The site to be covered is a stretch of β-sheet and its loops where oily and charged groups sit side by side. Isoleucines and a tyrosine offer nonpolar surface, while arginines and acidic residues lie close by, so a binder has to bury the former without stranding the latter. The target is a HicB family antitoxin from a type II toxin-antitoxin system of Pseudomonadota, and the binder is a nanobody. All structures and binding effects described here are computed, and none is measured.

Target sequence: MNTMNYHGYTARLAYDERGHIFIGRVLGLRAPITFYAQTVEGLRVQFHAAIDSYLSACLDRGIRPEEPISGRVQLRLAPEMHGAVRVAAQTARKTVNQWVCEVLGQALRG

Starting nanobody: EVQLVESGGGVVQPGGSLRLSCVASRIGFALEVVAWYRQTPGNQRDWLATIFPDGNTMYADSVKGRFTVSRDNAKNTVYLQMNSLRPEDTALYYCRDIFDDYWGQGTLVTVSS

The two are predicted to dock like this:
Amino acid sequence: MNTMNYHGYTARLAYDERGHIFIGRVLGLRAPITFYAQTVEGLRVQFHAAIDSYLSACLDRGIRPEEPISGRVQLRLAPEMHGAVRVAAQTARKTVNQWVCEVLGQALRG
Amino acid sequence: EVQLVESGGGVVQPGGSLRLSCVASRIGFALEVVAWYRQTPGNQRDWLATIFPDGNTMYADSVKGRFTVSRDNAKNTVYLQMNSLRPEDTALYYCRDIFDDYWGQGTLVTVSS
């Protein structure tokens, strides 16, 4: 997956080959932030501008900007599931975090 | 699974007009960056126009001035207004949500004298 990063925010990138345009979407925000350009460098400029504009608007309105995606998730598991996950990870000779991440990755692919 | 649904195709005389619509099959799925394409038999799908969530638009040179893409975010619908239609505009027309890569099944437009 192609991405760009700026000020802790991550954008997912796509290229529409038929339309000859690069487009981007900032991840993890409730309000959609999209941007586009005909070159990768132009796309980076538009990404930075979009984030700068978002942060400036939040400051002007006294609103706390939404946090960028950190990669950290806190889960609350039923005790039975927690035990089963621990055993599965141990059997695979992995940490719980490693095992869970692999399972999530598989689920997201398919 | 989300699919897009095109509608509004039909048979029209040269010089006529049609308005196509594009909606998502799932309630709650918000269309974002949507593009229109068309395909004739034996050819690849040709890009026609793109509309962004902010309302900005892009057009292929072949349709600029004749086709207009627009959106109604309250109805979660994207439109393609086709004016001054020509026989060479006869094709199967598709919409696509670019980021999620959802396509419709197409709506047929036939321009015949």
């Amino acid at each position: 997956m192609n991405t760009m990063n700026y000020h802790g925010y991550t954008a997912r990138l796509a290229y529409d080959e038929r339309g000859h345009i690069f487009i981007g979407r900032v991840l993890g925000l409730r309000a959609p932030i999209t941007f586009y350009a005909q070159t990768v460098e132009g796309l980076r400029v538009q990404f930075h501008a979009a984030i700068d504009s978002y942060l400036s608007a939040c400051l002007d309105r006294g609103i706390r900007p939404e946090e960028p995606i950190s990669g950290r998730v806190q889960l609350r598991l039923a005790p039975e599931m927690h035990g089963a996950v621990r055993v599965a990870a141990q059997t695979a000779r992995k940490t719980v975090n490693q095992w869970v991440c692999e399972v999530l990755g598989q689920a997201l692919r398919g | 699974e989300v699919q897009l649904v095109e509608s509004g195709g039909g048979v029209v005389q040269p010089g006529g007009s049609l308005r196509l619509s594009c909606v998502a099959s799932r309630i709650g799925f918000a269309l974002e960056v949507v593009a229109w394409y068309r395909q004739t038999p034996g050819n690849q799908r040709d890009w026609l126009a793109t509309i962004f969530p902010d309302g900005n638009t892009m057009y292929a040179d072949s349709v600029k001035g004749r086709f207009t893409v627009s959106r109604d975010n309250a109805k979660n619908t994207v439109y393609l207004q086709m004016n001054s239609l020509r026989p060479e505009d006869t094709a199967l027309y598709y919409c696509r949500d670019i980021f999620d890569d959802y396509w419709g099944q197409g709506t047929l437009v036939t321009v015949s004298s």

Numbering runs sequentially along each chain, without an antibody numbering scheme. Each round is compared with the parent sequence, meaning the best design so far.

Round 1 combines E32H in CDR1 with R96Y in CDR3. The binder's E32 forms a salt bridge with target R25, and its R96 forms one with target D16. The pair is expected to reduce affinity sharply. The variant cannot be placed reliably on the target, plausibly because both charge pairs are gone, though their separate costs are unknown.

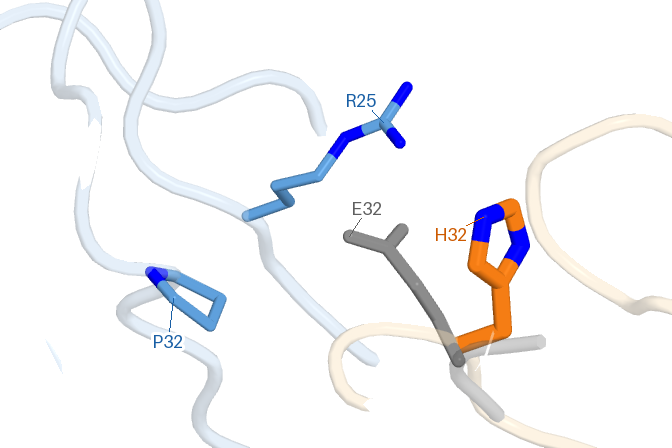
E32H laid onto the parent's pose near target R25 and P32, with the old side chain gray, the new one orange and target residues blue. The close-ups each come from a single predicted structure, whose polar contacts are dashed; only those that persist from model to model count as bonds in the text.

Round 2 tries A35R in CDR1 and N56F in CDR2. A35 only grazes target D16, while N56 hydrogen-bonds to target Y36. This is expected to reduce affinity greatly, and the binding geometry becomes uncertain. Arginine could in principle pair with the aspartate, but both replacements are much bulkier and either may crowd the interface.

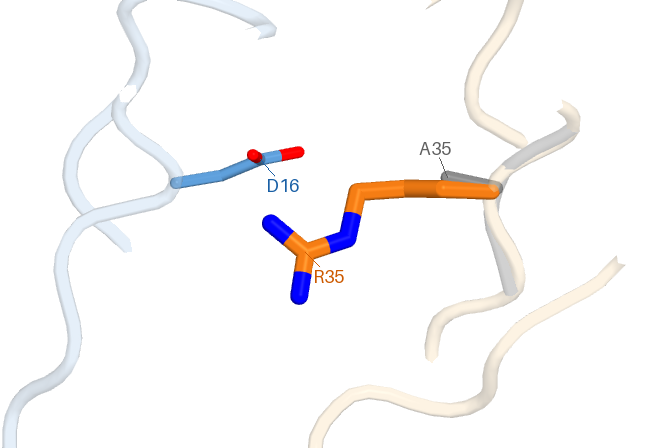
A35R laid onto the parent's pose beside target D16.

Round 3 makes the single CDR3 mutation I98G, at a side chain resting against target D16 and I23. It is expected to reduce affinity. No dependable complex emerges; glycine probably leaves nonpolar surface uncovered and loosens the loop.

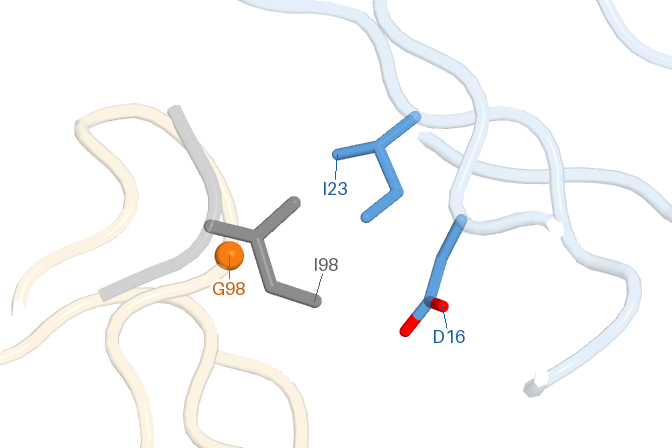
I98G with target D16 and I23.

Round 4 pairs F29Y in CDR1 with F99E in CDR3. F29 has no lasting contact. F99 spreads over target R12, L13, A14, I23, G24 and R25, and its backbone hydrogen-bonds to R12. The mutations are expected to enhance affinity substantially, and both enter the parent sequence. Y29 stays off the target, while E99 keeps the backbone bond and its contact with R12 and forms a salt bridge with R25. Binder Y37, F52 and P53 gain packing on target D16, T34 and P32, respectively, while binder N56 loses its hydrogen bond and D100 its bridge to target R25. An acid between arginines is an appealing explanation, but Y29 may contribute indirectly.

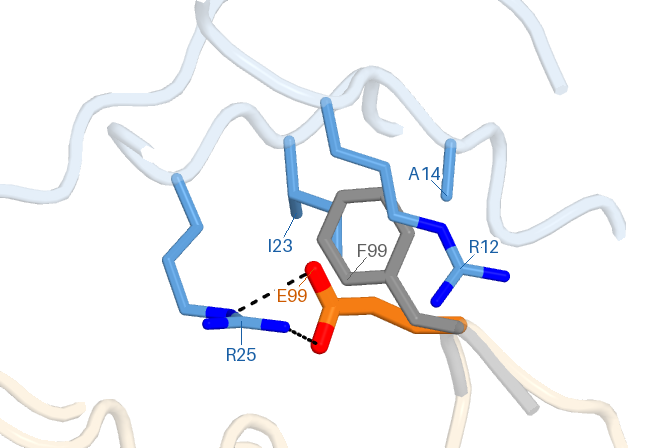
F99E with target R12, A14, I23 and R25, the old binder laid onto the new pose.

In round 5 the mutations are E32R and, in CDR2, F52Y. E32 now simply leans on target R25, and F52 lies against target I23, T34 and Y36. A large reduction in affinity is expected, with no trustworthy placement of the binder. The new arginine may repel target R25, and the added hydroxyl may fit poorly in a largely nonpolar spot.

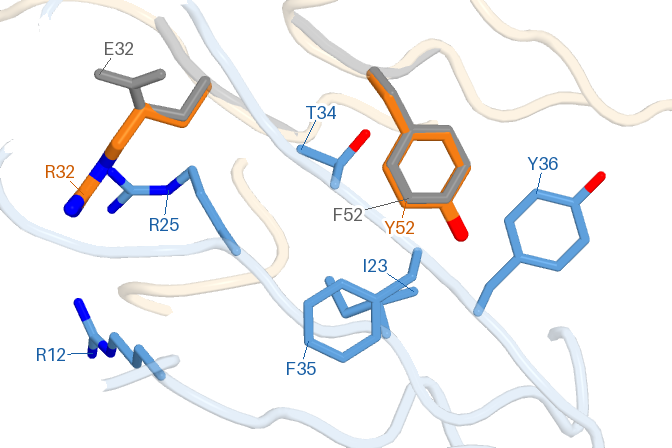
F52Y and E32R laid onto the parent's pose, with target R12, I23, R25, T34, F35 and Y36.

Round 6 introduces E32M and R96P. E32 touches target R25, and R96 at this stage bridges both D16 and E17 of the target. Affinity is expected to fall steeply, and the complex is poorly defined. Neither replacement is charged, and proline could also distort the base of CDR3.

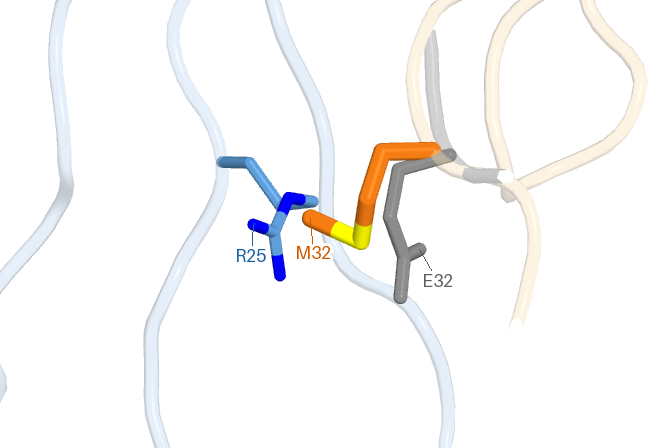
E32M laid onto the parent's pose next to target R25.

Round 7 tests M58L in CDR2, where methionine reaches target I21 and Y36. This mutation is expected to enhance affinity and is carried forward. Leucine retains only the Y36 contact, and binder P53 slips off target P32, so the contacts do not explain the gain. A less flexible side chain may be cheaper to fix in place.

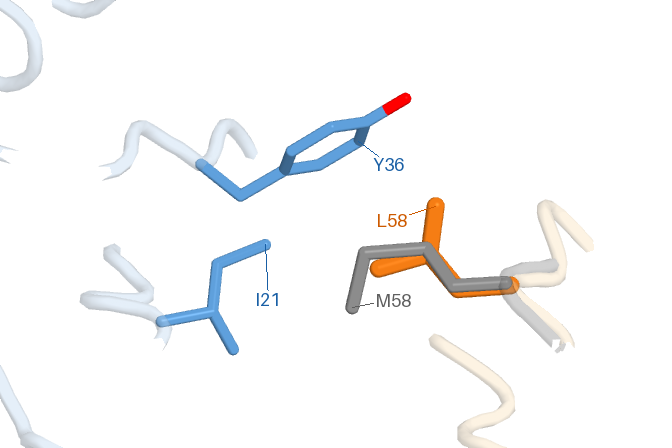
M58L with target I21 and Y36.

Round 8 brings together E32G, at the residue adjoining target R25, and I98V, at the one covering target D16 and I23. Together they are expected to reduce affinity. V98 keeps the same partners, but G32 has no stable contact, and binder E99 no longer packs against target R12. Losing the acid near R25 is a likely cost, although the smaller valine may share the blame.

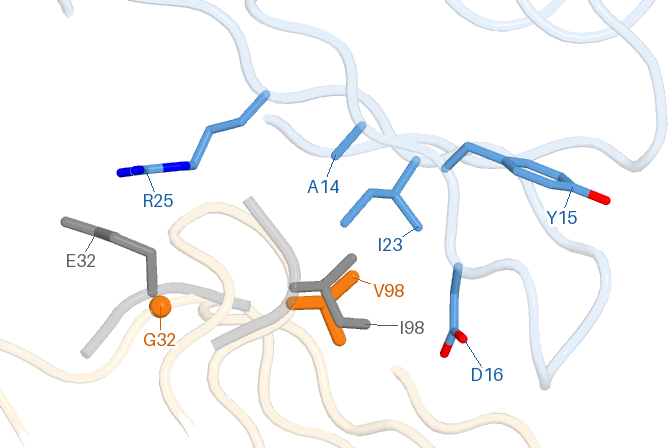
I98V and E32G with target A14, Y15, D16, I23 and R25.

Round 9 consists of P53L in CDR2 and D100N in CDR3. P53 sits against target T34, and D100 now forms a salt bridge with target R12. The combination is expected to reduce affinity severely, leaving the binder's position unresolved. Asparagine cannot supply the charge for that bridge, and leucine may reshape CDR2; either could be responsible.

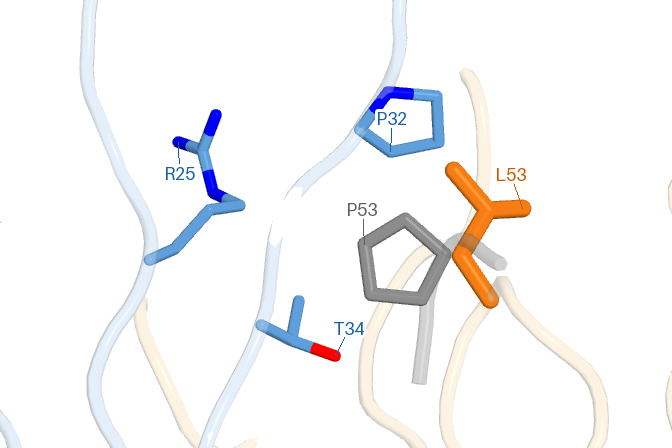
P53L with target R25, P32 and T34.

Round 10 changes one CDR2 residue, N56D, which has no persistent target contact in the parent sequence. The mutation is expected to reduce affinity by a wide margin, and no convincing complex is found. The contacts offer no explanation. Possibly a charge is hard to accommodate near target Y36, or the amide helps shape the loop.

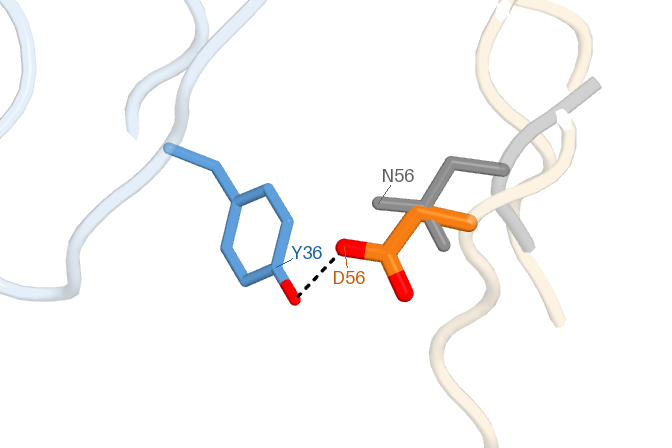
N56D beside target Y36.

Round 11 examines R96G, at the arginine that pairs with target D16 and E17. Here a steep drop in affinity is expected, and the binder finds no well-defined orientation. Because the mutation stands alone, it shows that this position matters in its own right. The likely reason is its positive charge facing the acidic pair, which the tyrosine and proline variants also lack.

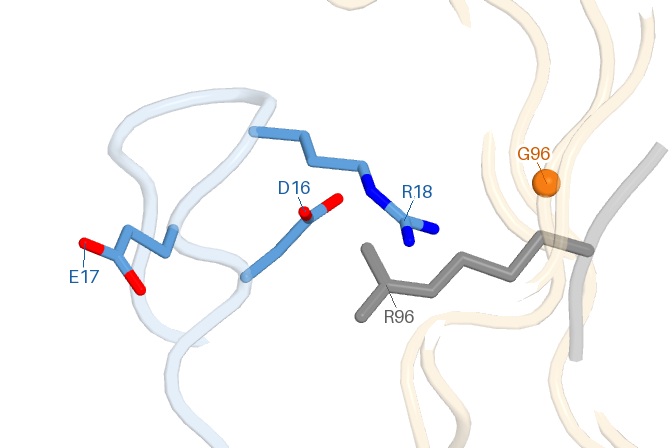
R96G with target D16, E17 and R18.

Round 12 applies A30R in CDR1 and D54E in CDR2. A30 makes no regular contact, whereas D54 touches target P32 and hydrogen-bonds to T34. These mutations are expected to enhance affinity, and both join the parent sequence. R30 stays clear of the target. E54 keeps the earlier interactions, packs against T34 and adds a hydrogen bond to its backbone, while binder P53 regains target P32. The extra methylene probably lets the acid reach the strand's backbone, though R30 is not tested separately.

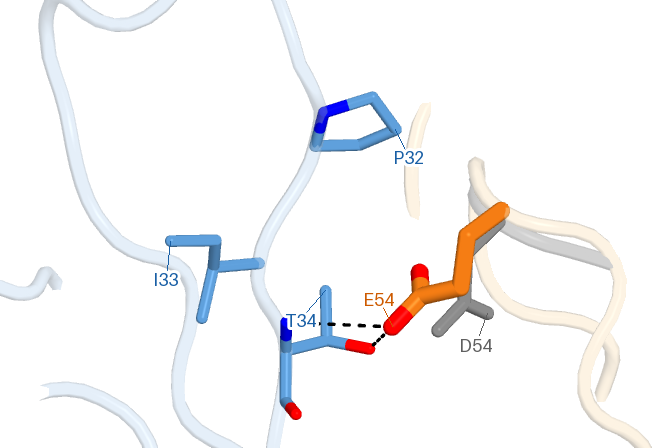
D54E with target P32, I33 and T34.

Round 13 tries L58F at the leucine lying against target Y36. It is expected to reduce affinity drastically. No reliable binding mode results, suggesting that a broad, rigid ring does not fit where leucine or flexible methionine can.

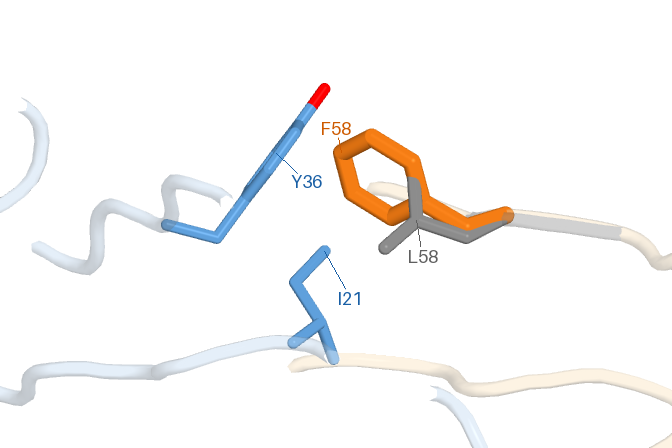
L58F laid onto the parent's pose with target I21 and Y36.

Round 14 makes E32K alone, at the glutamate that contacts target R25. The expected result is a major reduction in affinity, with the arrangement of the complex left in doubt. Repulsion from the target's arginine is a natural reading, and a preference for an acid would also fit the earlier variants at this position.

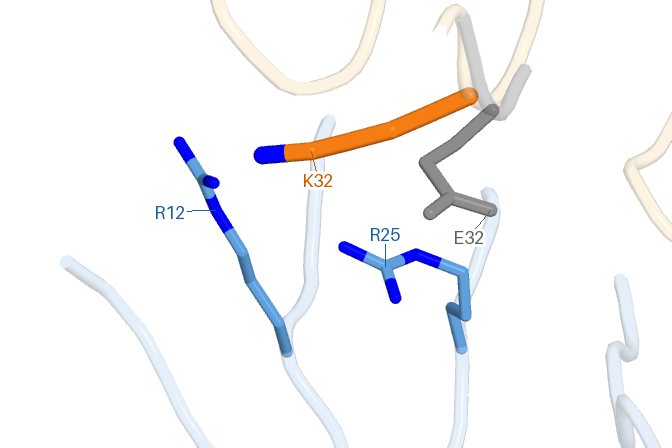
E32K laid onto the parent's pose near target R12 and R25.

Round 15 combines E54D and E99L. E54 touches target P32 and hydrogen-bonds to T34, while E99 lies between target R12 and R25 and bridges to the latter. The pair is expected to reduce affinity strongly. D54 loses steady contact, and binder F52 comes away from target T34. L99 keeps the backbone bond to R12 and still touches R25, but has no salt bridge. Shorter reach and lost charge may both count.

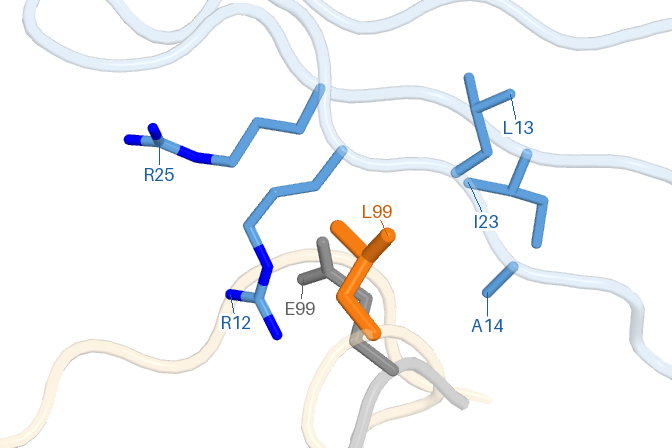
E99L with target R12, L13, A14, I23 and R25.

Round 16 pairs E99F, at that same acid between the target's arginines, with D101N, at a CDR3 residue without lasting contacts. This is expected to reduce affinity. N101 remains off the target, and F99 recovers its original broad footprint at the price of the R25 salt bridge. Charge pairing thus seems worth more here than coverage, although D101N may contribute.

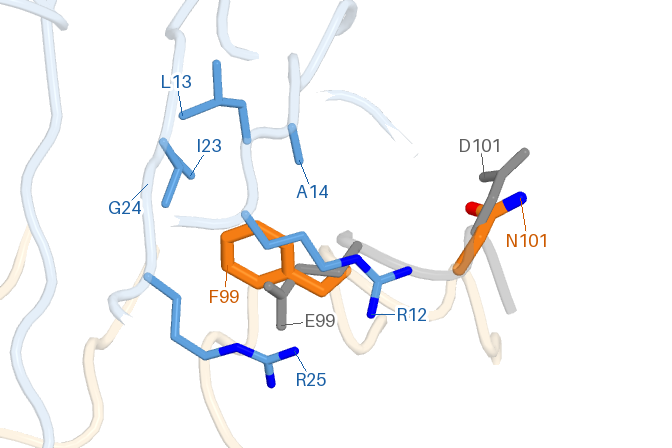
E99F and D101N with target R12, L13, A14, I23, G24 and R25.

Round 17 tests L58V, again at the contact with target Y36. Valine is expected to reduce affinity. It still touches Y36, but binder E99 loses its packing against target R25. The shorter side chain may let the binder settle slightly differently.

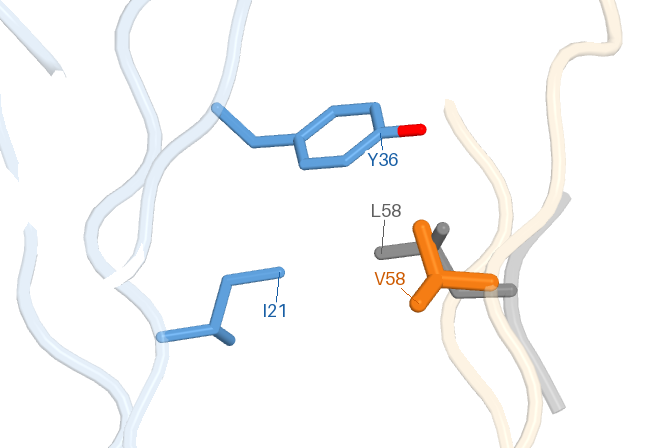
L58V with target I21 and Y36.

The best design overall is the parent sequence established in round 12, carrying F29Y, A30R, D54E, M58L and F99E. It is expected to enhance affinity greatly over the start, and its interface is predicted with confidence.

Final nanobody: EVQLVESGGGVVQPGGSLRLSCVASRIGYRLEVVAWYRQTPGNQRDWLATIFPEGNTLYADSVKGRFTVSRDNAKNTVYLQMNSLRPEDTALYYCRDIEDDYWGQGTLVTVSS

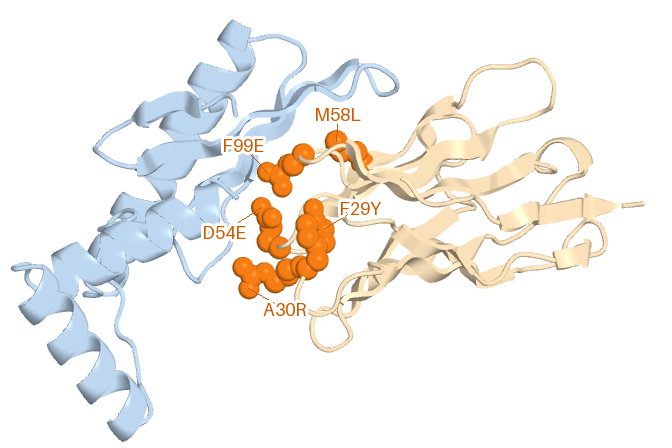
The whole final complex, with the target pale blue, the binder pale orange and side chains that differ from the start as orange spheres.

For this target, the predictions favor matched charges around a closely fitted nonpolar center. The binder's R96 should face target D16 and E17, even though target R18 is nearby. Its acids E32, E99 and D100 suit target R12 and R25, with E99 also supplying a backbone hydrogen bond, and glutamate at binder position 54 has the reach for target T34. Support for positions 54, 99 and 100 comes only from paired mutations.

In the center, binder V33, F52 and I98 cover target I23, and leucine is the best of the residues tried at binder position 58, against target Y36. Framework residues Y37, R45 and W47 meet the target loop from D16 to G19, but are never varied. The predictions argue against a positive charge at binder position 32, glycine at 96 or 98, aspartate at 56, and phenylalanine or valine at 58.